# Reshaping a nanobody against a TIGR03067 domain

The binder covers a patch of strands and loops where aromatic and aliphatic side chains lie among acidic ones. This surface belongs to a TIGR03067 domain-containing protein from a Planctomycetales bacterium, and the binder is a 117-residue nanobody. All structures and binding effects here are computed, not measured.

Target sequence: MLQGSWTLVSGEQDGVEIPAADLDEYHLTITGNRHLVQWAGAVLEGTHTIDESQTPIAIDSADSVGPFEGMSLKGIVELDGNQLNICFAAPGQPRPTEFTTRDNKATVLHRWKRQDQ

Starting nanobody: QVQLQESGGGLVEAGGSLRLSCLGSGLFSELVVVGWFRQAPGKEREFVASIILRTGTTNYADSVKGRFTISRDNAKNTVYLQMSSLKPEDTAVYYCAGRDVQYRPVWGQGTQVTVSS

The predicted pose of the binder on its target:
Amino acid sequence: MLQGSWTLVSGEQDGVEIPAADLDEYHLTITGNRHLVQWAGAVLEGTHTIDESQTPIAIDSADSVGPFEGMSLKGIVELDGNQLNICFAAPGQPRPTEFTTRDNKATVLHRWKRQDQ
Amino acid sequence: QVQLQESGGGLVEAGGSLRLSCLGSGLFSELVVVGWFRQAPGKEREFVASIILRTGTTNYADSVKGRFTISRDNAKNTVYLQMSSLKPEDTAVYYCAGRDVQYRPVWGQGTQVTVSS
């Protein structure tokens, strides 16, 4: 159940935790197969597809305002109530199999918490 | 991997103008959004302006609306901040920052702007 509003609480890239000052006030809103990410007043939107038959659950995401229209990032998601972890490979790289960026510098891991309504 | 470098800072009298440049190298074409931020001594870093590189859509902090203009030259891997009607309270280190298609943070090193009365 990915639907709702989420705030970014931590992240990892290159096997190293992203400093809190670099996380900003990211906001993520998921409605159906669409998502909106807010950063620095900008609204960045895209679409995604989920394959719940995979373990971990697979996600493909495409950013409508990015430099490559139709480009898809391959990732994995896990949801535990109010915690959402998403790990994406870089464009053109294979889907991650674990929620870590250790030993895989082409990935990013974001951990979200559900925003209370 | 993208790197950002600011330039154009300096000392200017109140009411004056400066143009800052944010030059990107490496994978600049993978950025989706670039913003300017500033930090005065003893204060938290604050948002100034942002631009979505593909569309040119801009956003501004209320404190700079009508005085500052953000723009891009994607062919030169450069984002500009044109600052006009400068006030002493605009004195700060100005940073450019961006996010790529995986929303990875990237920050420049900063350029000092000092507005004298």
């Amino acid at each position: 159940m990915l639907q709702g509003s989420w705030t970014l609480v931590s992240g990892e890239q290159d096997g190293v935790e992203i400093p809190a000052a670099d996380l900003d006030e990211y906001h993520l809103t998921i409605t159906g197969n669409r998502h909106l990410v807010q950063w620095a007043g900008a609204v960045l939107e895209g679409t995604h597809t989920i394959d719940e038959s995979q373990t971990p659950i697979a996600i493909d995401s495409a950013d409508s305002v990015g430099p490559f229209e139709g480009m898809s990032l391959k990732g994995i998601v896990e949801l535990d109530g109010n915690q959402l972890n998403i790990c994406f490979a870089a464009p053109g790289q294979p889907r991650p199999t674990e929620f870590t960026t250790r030993d895989n510098k082409a990935t990013v891991l974001h951990r979200w918490k559900r925003q209370d309504q | 991997q993208v790197q950002l470098q600011e330039s154009g800072g300096g000392l200017v009298e109140a009411g004056g103008s400066l143009r800052l440049s944010c030059l990107g190298s490496g994978l600049f074409s993978e950025l989706v959004v670039v913003g300017w931020f500033r930090q005065a001594p003893g204060k938290e870093r604050e948002f100034v302006a942002s631009i979505i590189l593909r569309t040119g859509t801009t956003n501004y902090a209320d404190s700079v609306k009508g005085r500052f203009t953000i723009s891009r030259d994607n062919a030169k891997n450069t984002v500009y901040l044109q600052m006009s009607s400068l006030k002493p309270e605009d004195t700060a280190v100005y940073y450019c920052a961006g996010r790529d298609v995986q929303y990875r943070p990237v920050w420049g090193q900063g350029t000092q702007v000092t507005v004298s009365s």

Numbering is sequential along each chain, following no antibody scheme. Substitutions are always in the nanobody, and each design is compared with the baseline, the best design so far.

## Gln102→Ile + Pro105→Asn

In the CDR3 loop, Gln102 hydrogen-bonds to the target's backbone at Phe88, Ala89 and Ala106, while Pro105 touches target Ile18 and Asp22. What does exchanging polar and nonpolar character do?

Computed binding goes down. Ile102 trades its hydrogen bonds for wider nonpolar contact, and Asn105 bonds to target Gln13 and Tyr26. These plausible contacts leave the decline unexplained.

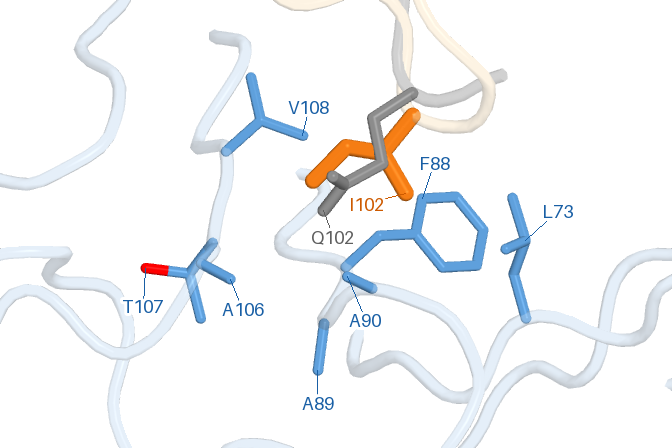
Gln102→Ile near target Leu73, Phe88 and Ala89, with the old side chain gray, the new orange and target residues blue. Dashes in these pictures mark polar contacts in a single prediction; the description keeps to bonds found in a majority of the models.

## Ala97→Val + Arg99→Met

Both CDR3 residues touch target Trp39, and Arg99 also bonds to target Asp22, Asp24 and Tyr26. How does a greasier pair fare?

Predicted affinity decreases sharply, and no reliable pose emerges. Valine's branch may crowd the tryptophan, though methionine could contribute.

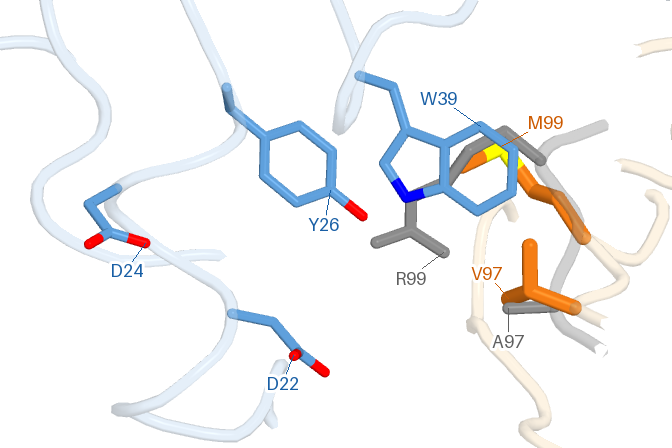
Ala97→Val and Arg99→Met with target Asp22, Asp24, Tyr26 and Trp39.

## Val101→Ile + Arg104→Met

Val101 meets target Pro67 and Pro91. Arg104 lies against target Gln13 and Val108 and bonds to the backbone of Ala106 and Thr107. Do isoleucine and methionine suit these CDR3 sites?

The modelled interaction gets much weaker, leaving the placement uncertain. Methionine cannot reproduce arginine's hydrogen bonds, one possible cause.

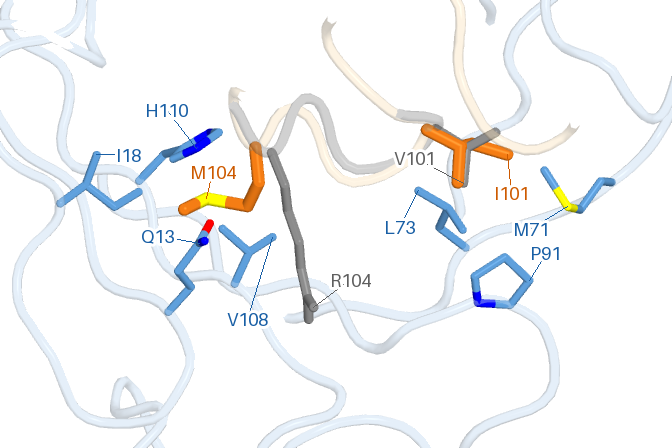
Val101→Ile and Arg104→Met on the baseline pose, near target Gln13, Pro91 and Val108.

## Arg54→Met + Arg104→Ser

Arg54 in CDR2 touches target Val65, bonds to Gly66 and forms a salt bridge with Glu69. Arg104 holds the target's backbone. What happens without both charges?

The change is predicted to be very harmful, with no dependable pose. Either arginine may be an anchor.

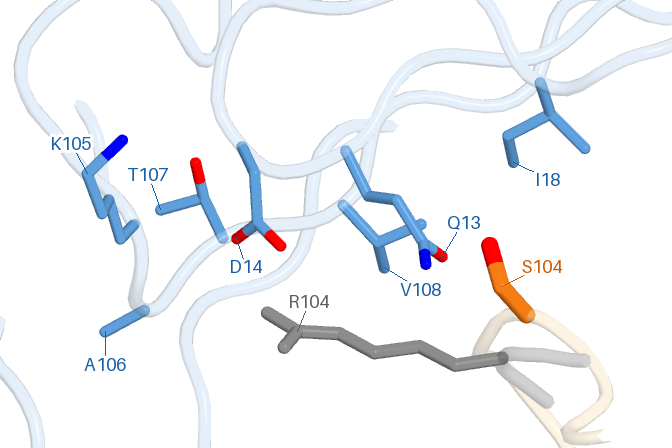
Arg104→Ser on the baseline pose, near target Gln13, Ala106 and Thr107.

## Arg99→Leu + Gln102→Ile

Arg99 combines polar bonds with contact against target Tyr26 and Trp39, and Gln102 bonds to the target's backbone. Can hydrocarbon side chains stand in?

Computed binding goes up, and this becomes the baseline. Leu99 keeps both aromatic contacts, Ile102 nestles among target Leu73, Phe88 and Val108, and nanobody Arg45 now pairs with target Asp22. Nonpolar burial probably pays here, although Ile102's earlier result shows that context matters.

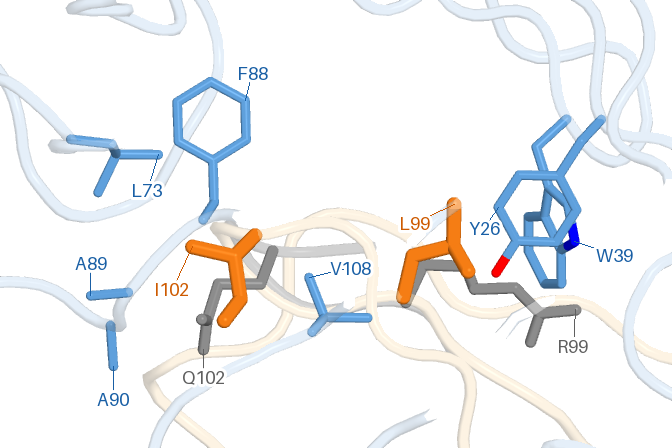
Arg99→Leu and Gln102→Ile with target Tyr26, Trp39, Leu73 and Phe88.

## Thr55→Asp + Pro105→Val

Thr55 in CDR2 has no lasting target contact. Pro105 touches target Ile18 and bonds through its backbone to Gln13. What do an acid and a valine bring?

Predicted affinity increases, so both carry forward. Asp55 stays clear of the target, while Val105 keeps the backbone bond and reaches target Tyr26 and Trp39. That contact suggests valine contributes, without proving it.

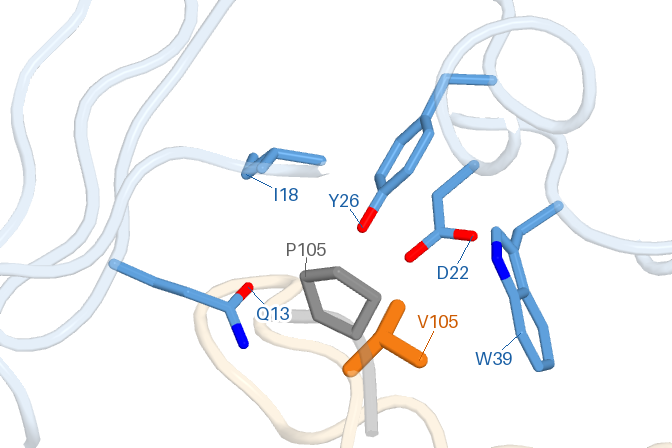
Pro105→Val with target Gln13, Ile18, Tyr26 and Trp39.

## Ser50→Tyr + Tyr103→Phe

Ser50 in CDR2 bonds to the backbone of target Ala40. Tyr103 in CDR3 touches target Val37 and Leu44 and bonds to Asp63 and Tyr26. How are these rings received?

Computed binding falls steeply. Tyr50 rests on target Gly41 and Ala42 without serine's bond, and Phe103 loses the Asp63 bond. Position 50 may be too cramped for a ring.

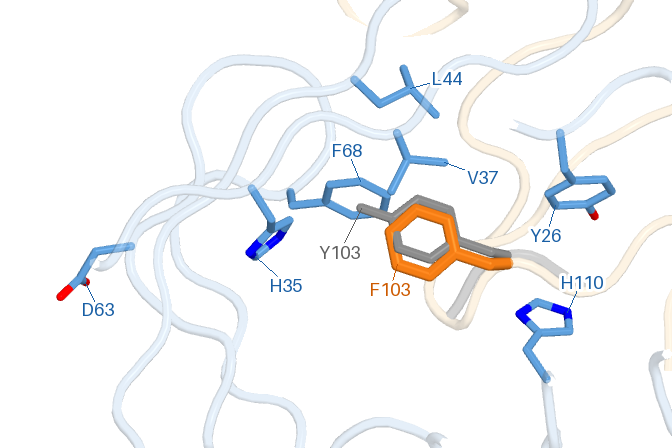
Tyr103→Phe with target Val37, Leu44, Asp63 and Phe68.

## Ser29→Ile + Val33→Ser

In CDR1, Ser29 grazes target Pro67, while Val33 contacts target Trp39, Ala42 and Leu44. What if the hydrophobic side chain changes places?

The modelled interaction gets far weaker. Ile29 remains peripheral and Ser33 keeps only Trp39, so lost nonpolar contact is the likely cost.

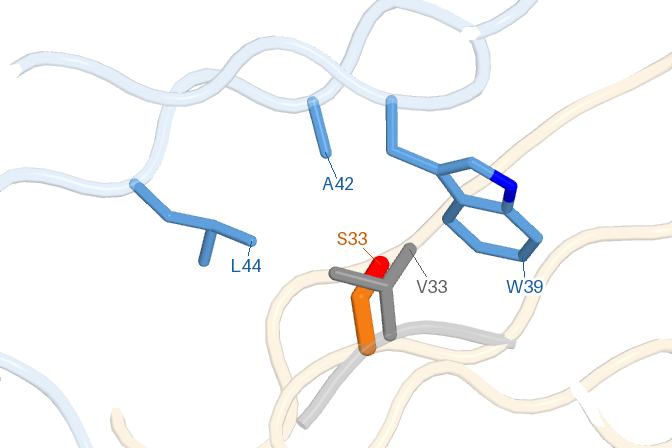
Val33→Ser with target Trp39, Ala42 and Leu44.

## Arg54→Pro + Gly98→Ser

Arg54 holds target Val65 and Glu69, and Gly98 in CDR3 just brushes target Trp39. How do less flexible residues behave?

The pair is predicted to be very harmful. The nanobody shifts, and neither new residue maintains target contact. The missing salt bridge or a strained backbone could be responsible.

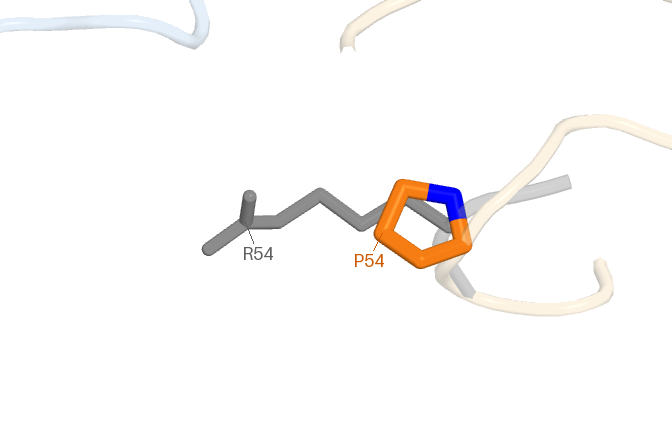
Arg54→Pro, with the baseline nanobody laid onto the new pose and no target residue near enough to draw.

## Leu99→Arg + Ile102→Leu

Leu99 sits against target Tyr26 and Trp39, and Ile102 fills the patch around target Phe88. What follows from restoring arginine and moving a methyl branch?

Predicted affinity decreases greatly. Arg99 touches the rings without recovering its original polar bonds, and Leu102 loses target Thr107. A poorly compensated charge may explain part of this.

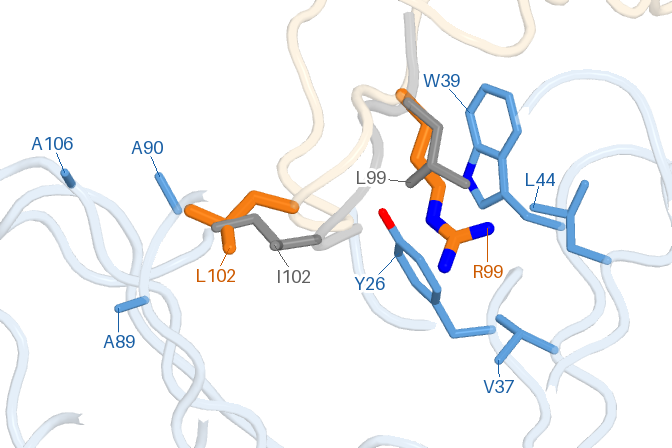
Leu99→Arg and Ile102→Leu with target Tyr26, Trp39, Ala89 and Ala90.

## Val32→Ile + Asn59→Arg

Val32 in CDR1 touches target Val65 and Gly66, while Asn59 in CDR2 bonds to the backbone of target Gly41. Does extra length matter?

Computed binding is about unchanged, and the baseline stays. Ile32 meets target Leu44 and Pro67 instead, and Arg59 touches Gly41 without the bond. Both sites may be tolerant, or the effects may cancel.

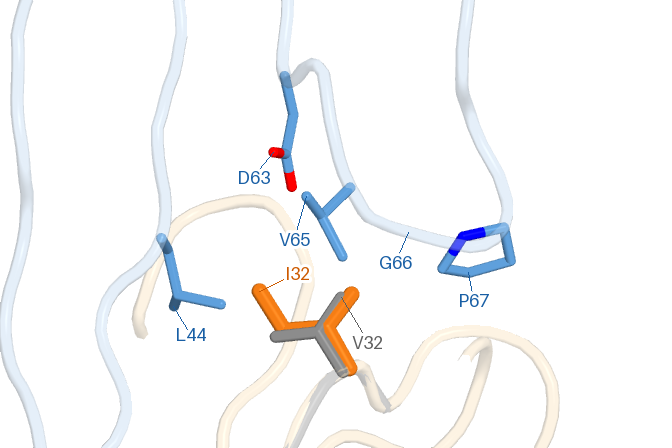
Val32→Ile with target Leu44, Val65, Gly66 and Pro67.

## Val33→Trp + Ser50→Glu

Val33 contacts target Trp39, Ala42 and Leu44, and Ser50 bonds to neighbouring Ala40. How do larger residues fit here?

The modelled interaction weakens severely. Trp33 loses Leu44, and Glu50 only skims the target, without serine's bond. This stretch seems to prefer compact partners.

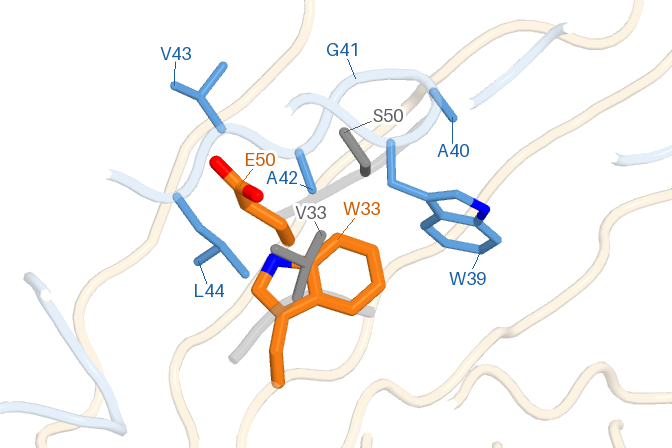
Val33→Trp and Ser50→Glu along target Trp39 to Leu44.

## Ala97→Val + Gly98→Phe

Ala97 rests on target Trp39, which Gly98 touches only lightly. What does more hydrophobic bulk do beside this ring?

Computed binding drops sharply, and no trustworthy pose is found. Both designs containing Val97 behave this way, consistent with crowding, though neither isolates it.

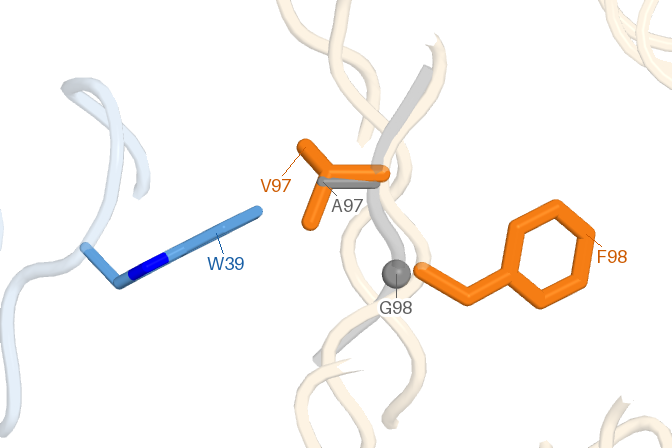
Ala97→Val and Gly98→Phe on the baseline pose, beside target Trp39.

## Val32→Tyr + Tyr103→Trp

Val32 touches target Val65 and Gly66, while Tyr103 meets target Val37, Leu44 and Asp63. How does a larger aromatic surface perform?

Predicted affinity decreases by a wide margin. Tyr32 takes over Leu44 and Asp63, and Trp103 reaches target His35 and His110. The rings may compete for space.

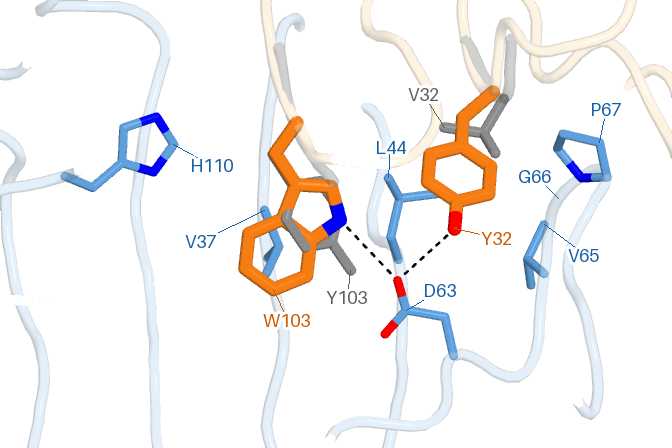
Val32→Tyr and Tyr103→Trp with target Val37, Leu44, Asp63 and His110.

## Leu99→Met + Ile102→Ala

Leu99 spans target Tyr26 and Trp39, and Ile102 covers the patch from target Leu73 to Val108. Will other nonpolar shapes serve?

The modelled interaction gets weaker. Met99 retains only Trp39 and Ala102 only Leu73, suggesting that these sites need filling.

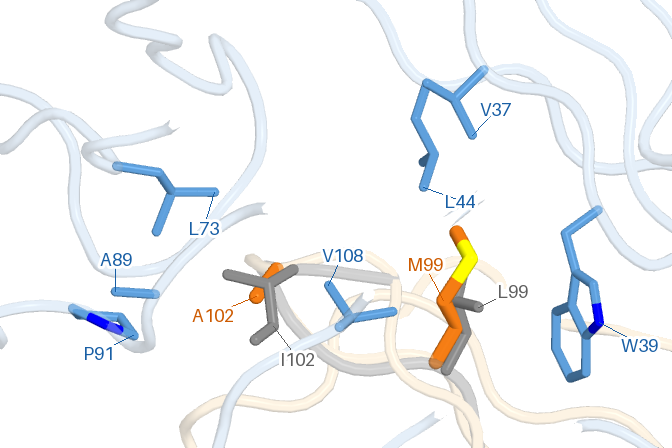
Leu99→Met and Ile102→Ala with target Trp39, Leu73 and Val108.

## Arg54→Glu + Val105→Leu

Arg54 pairs with target Glu69, and Val105 touches target Tyr26 and Trp39. What do a reversed charge and an extra carbon do?

They are predicted to be very harmful together, and the pose becomes uncertain. Repulsion from Glu69 is plausible, as is crowding by leucine.

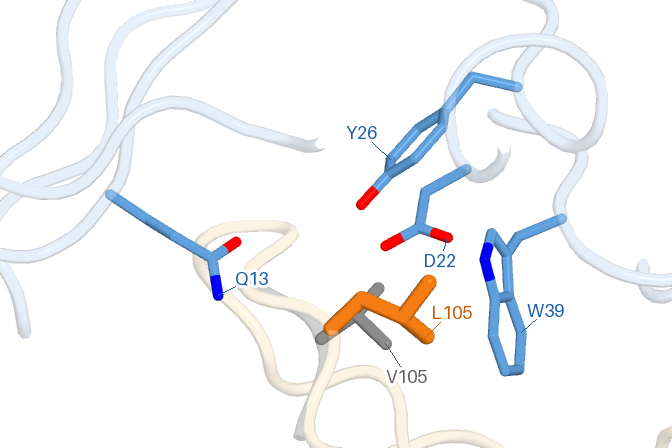
Val105→Leu on the baseline pose, near target Gln13, Tyr26 and Trp39.

## Arg54→Lys + Leu99→Tyr

Arg54 bridges to target Glu69, while Leu99 lies against target Tyr26 and Trp39. Can another base and an aromatic ring do these jobs?

Computed binding goes far down, with no credible pose. Lysine may lack arginine's bonding geometry, or tyrosine may be too bulky.

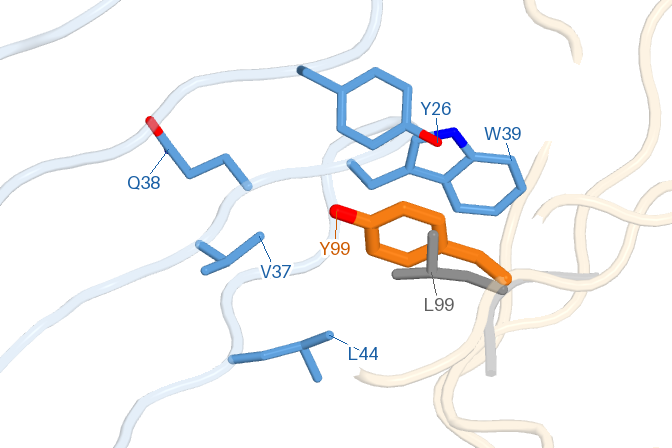
Leu99→Tyr on the baseline pose, near target Tyr26 and Trp39.

## Tyr103→Gly + Val105→Asn

Tyr103's side chain engages target Val37, Leu44 and Asp63, and Val105 touches target Tyr26 and Trp39. What happens when the ring goes and valine turns polar?

Predicted affinity increases, giving a new baseline. Gly103's backbone bonds to target Tyr26 and His110, while Asn105 keeps the Gln13 backbone bond and adds a bond to Tyr26. Glycine may let the loop settle closer, making tyrosine's contacts dispensable, though the credit is shared.

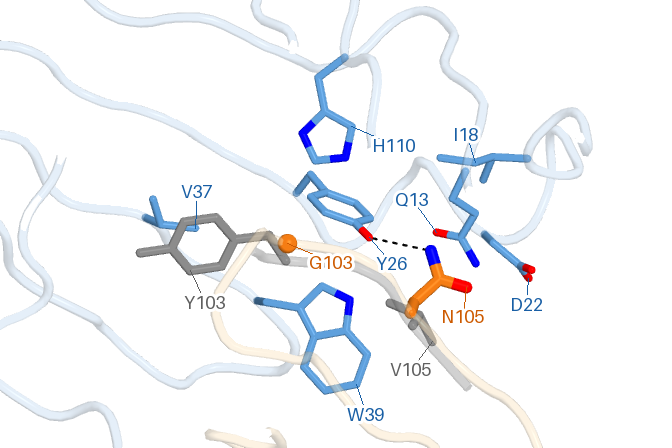
Tyr103→Gly and Val105→Asn with target Gln13, Tyr26 and His110.

## Glu30→Arg + Arg104→Ser

Glu30 in CDR1 touches target Phe68. Arg104 contacts target Gln13 and Val108 and now forms a salt bridge with Asp14. Can the positive charge move between loops?

The modelled interaction gets much weaker and the pose shifts. Arg30 merely grazes target Ala90, and Ser104 keeps only Gln13. Every design replacing Arg104 suffers, suggesting an anchoring role.

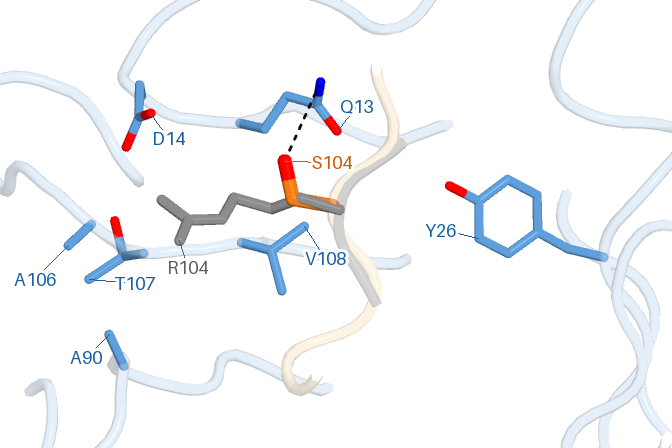
Arg104→Ser with target Gln13, Asp14 and Val108.

## What this target wants

The best design carries Thr55→Asp + Arg99→Leu + Gln102→Ile + Tyr103→Gly + Pro105→Asn. Its computed binding is far stronger than the starting nanobody's, with a confidently predicted interface.

Final nanobody: QVQLQESGGGLVEAGGSLRLSCLGSGLFSELVVVGWFRQAPGKEREFVASIILRDGTTNYADSVKGRFTISRDNAKNTVYLQMSSLKPEDTAVYYCAGLDVIGRNVWGQGTQVTVSS

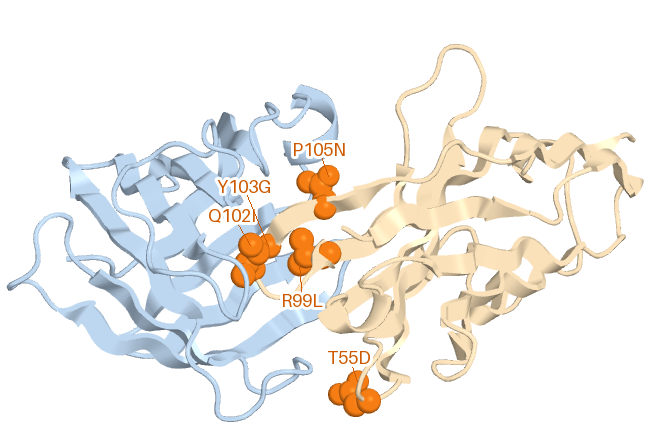
The final complex, target pale blue and nanobody pale orange, with side chains changed from the start as orange spheres.

The predictions favor well-fitted aliphatic side chains on the target's nonpolar patches: Val33 against Trp39, Ala42 and Leu44, Leu99 against Tyr26 and Trp39, and Ile102 among Leu73, Phe88 and Val108. They also favor the nanobody's Gly103 and Asn105 together, hydrogen-bonding to target Gln13, Tyr26 and His110, and its Arg54 and Arg104, paired with target Glu69 and Asp14.

They argue against replacing those arginines, enlarging nanobody Ser50, Ala97 or Gly98, or placing large rings at positions 32, 33 and 99. Because substitutions come in pairs, these preferences for individual positions remain inferences.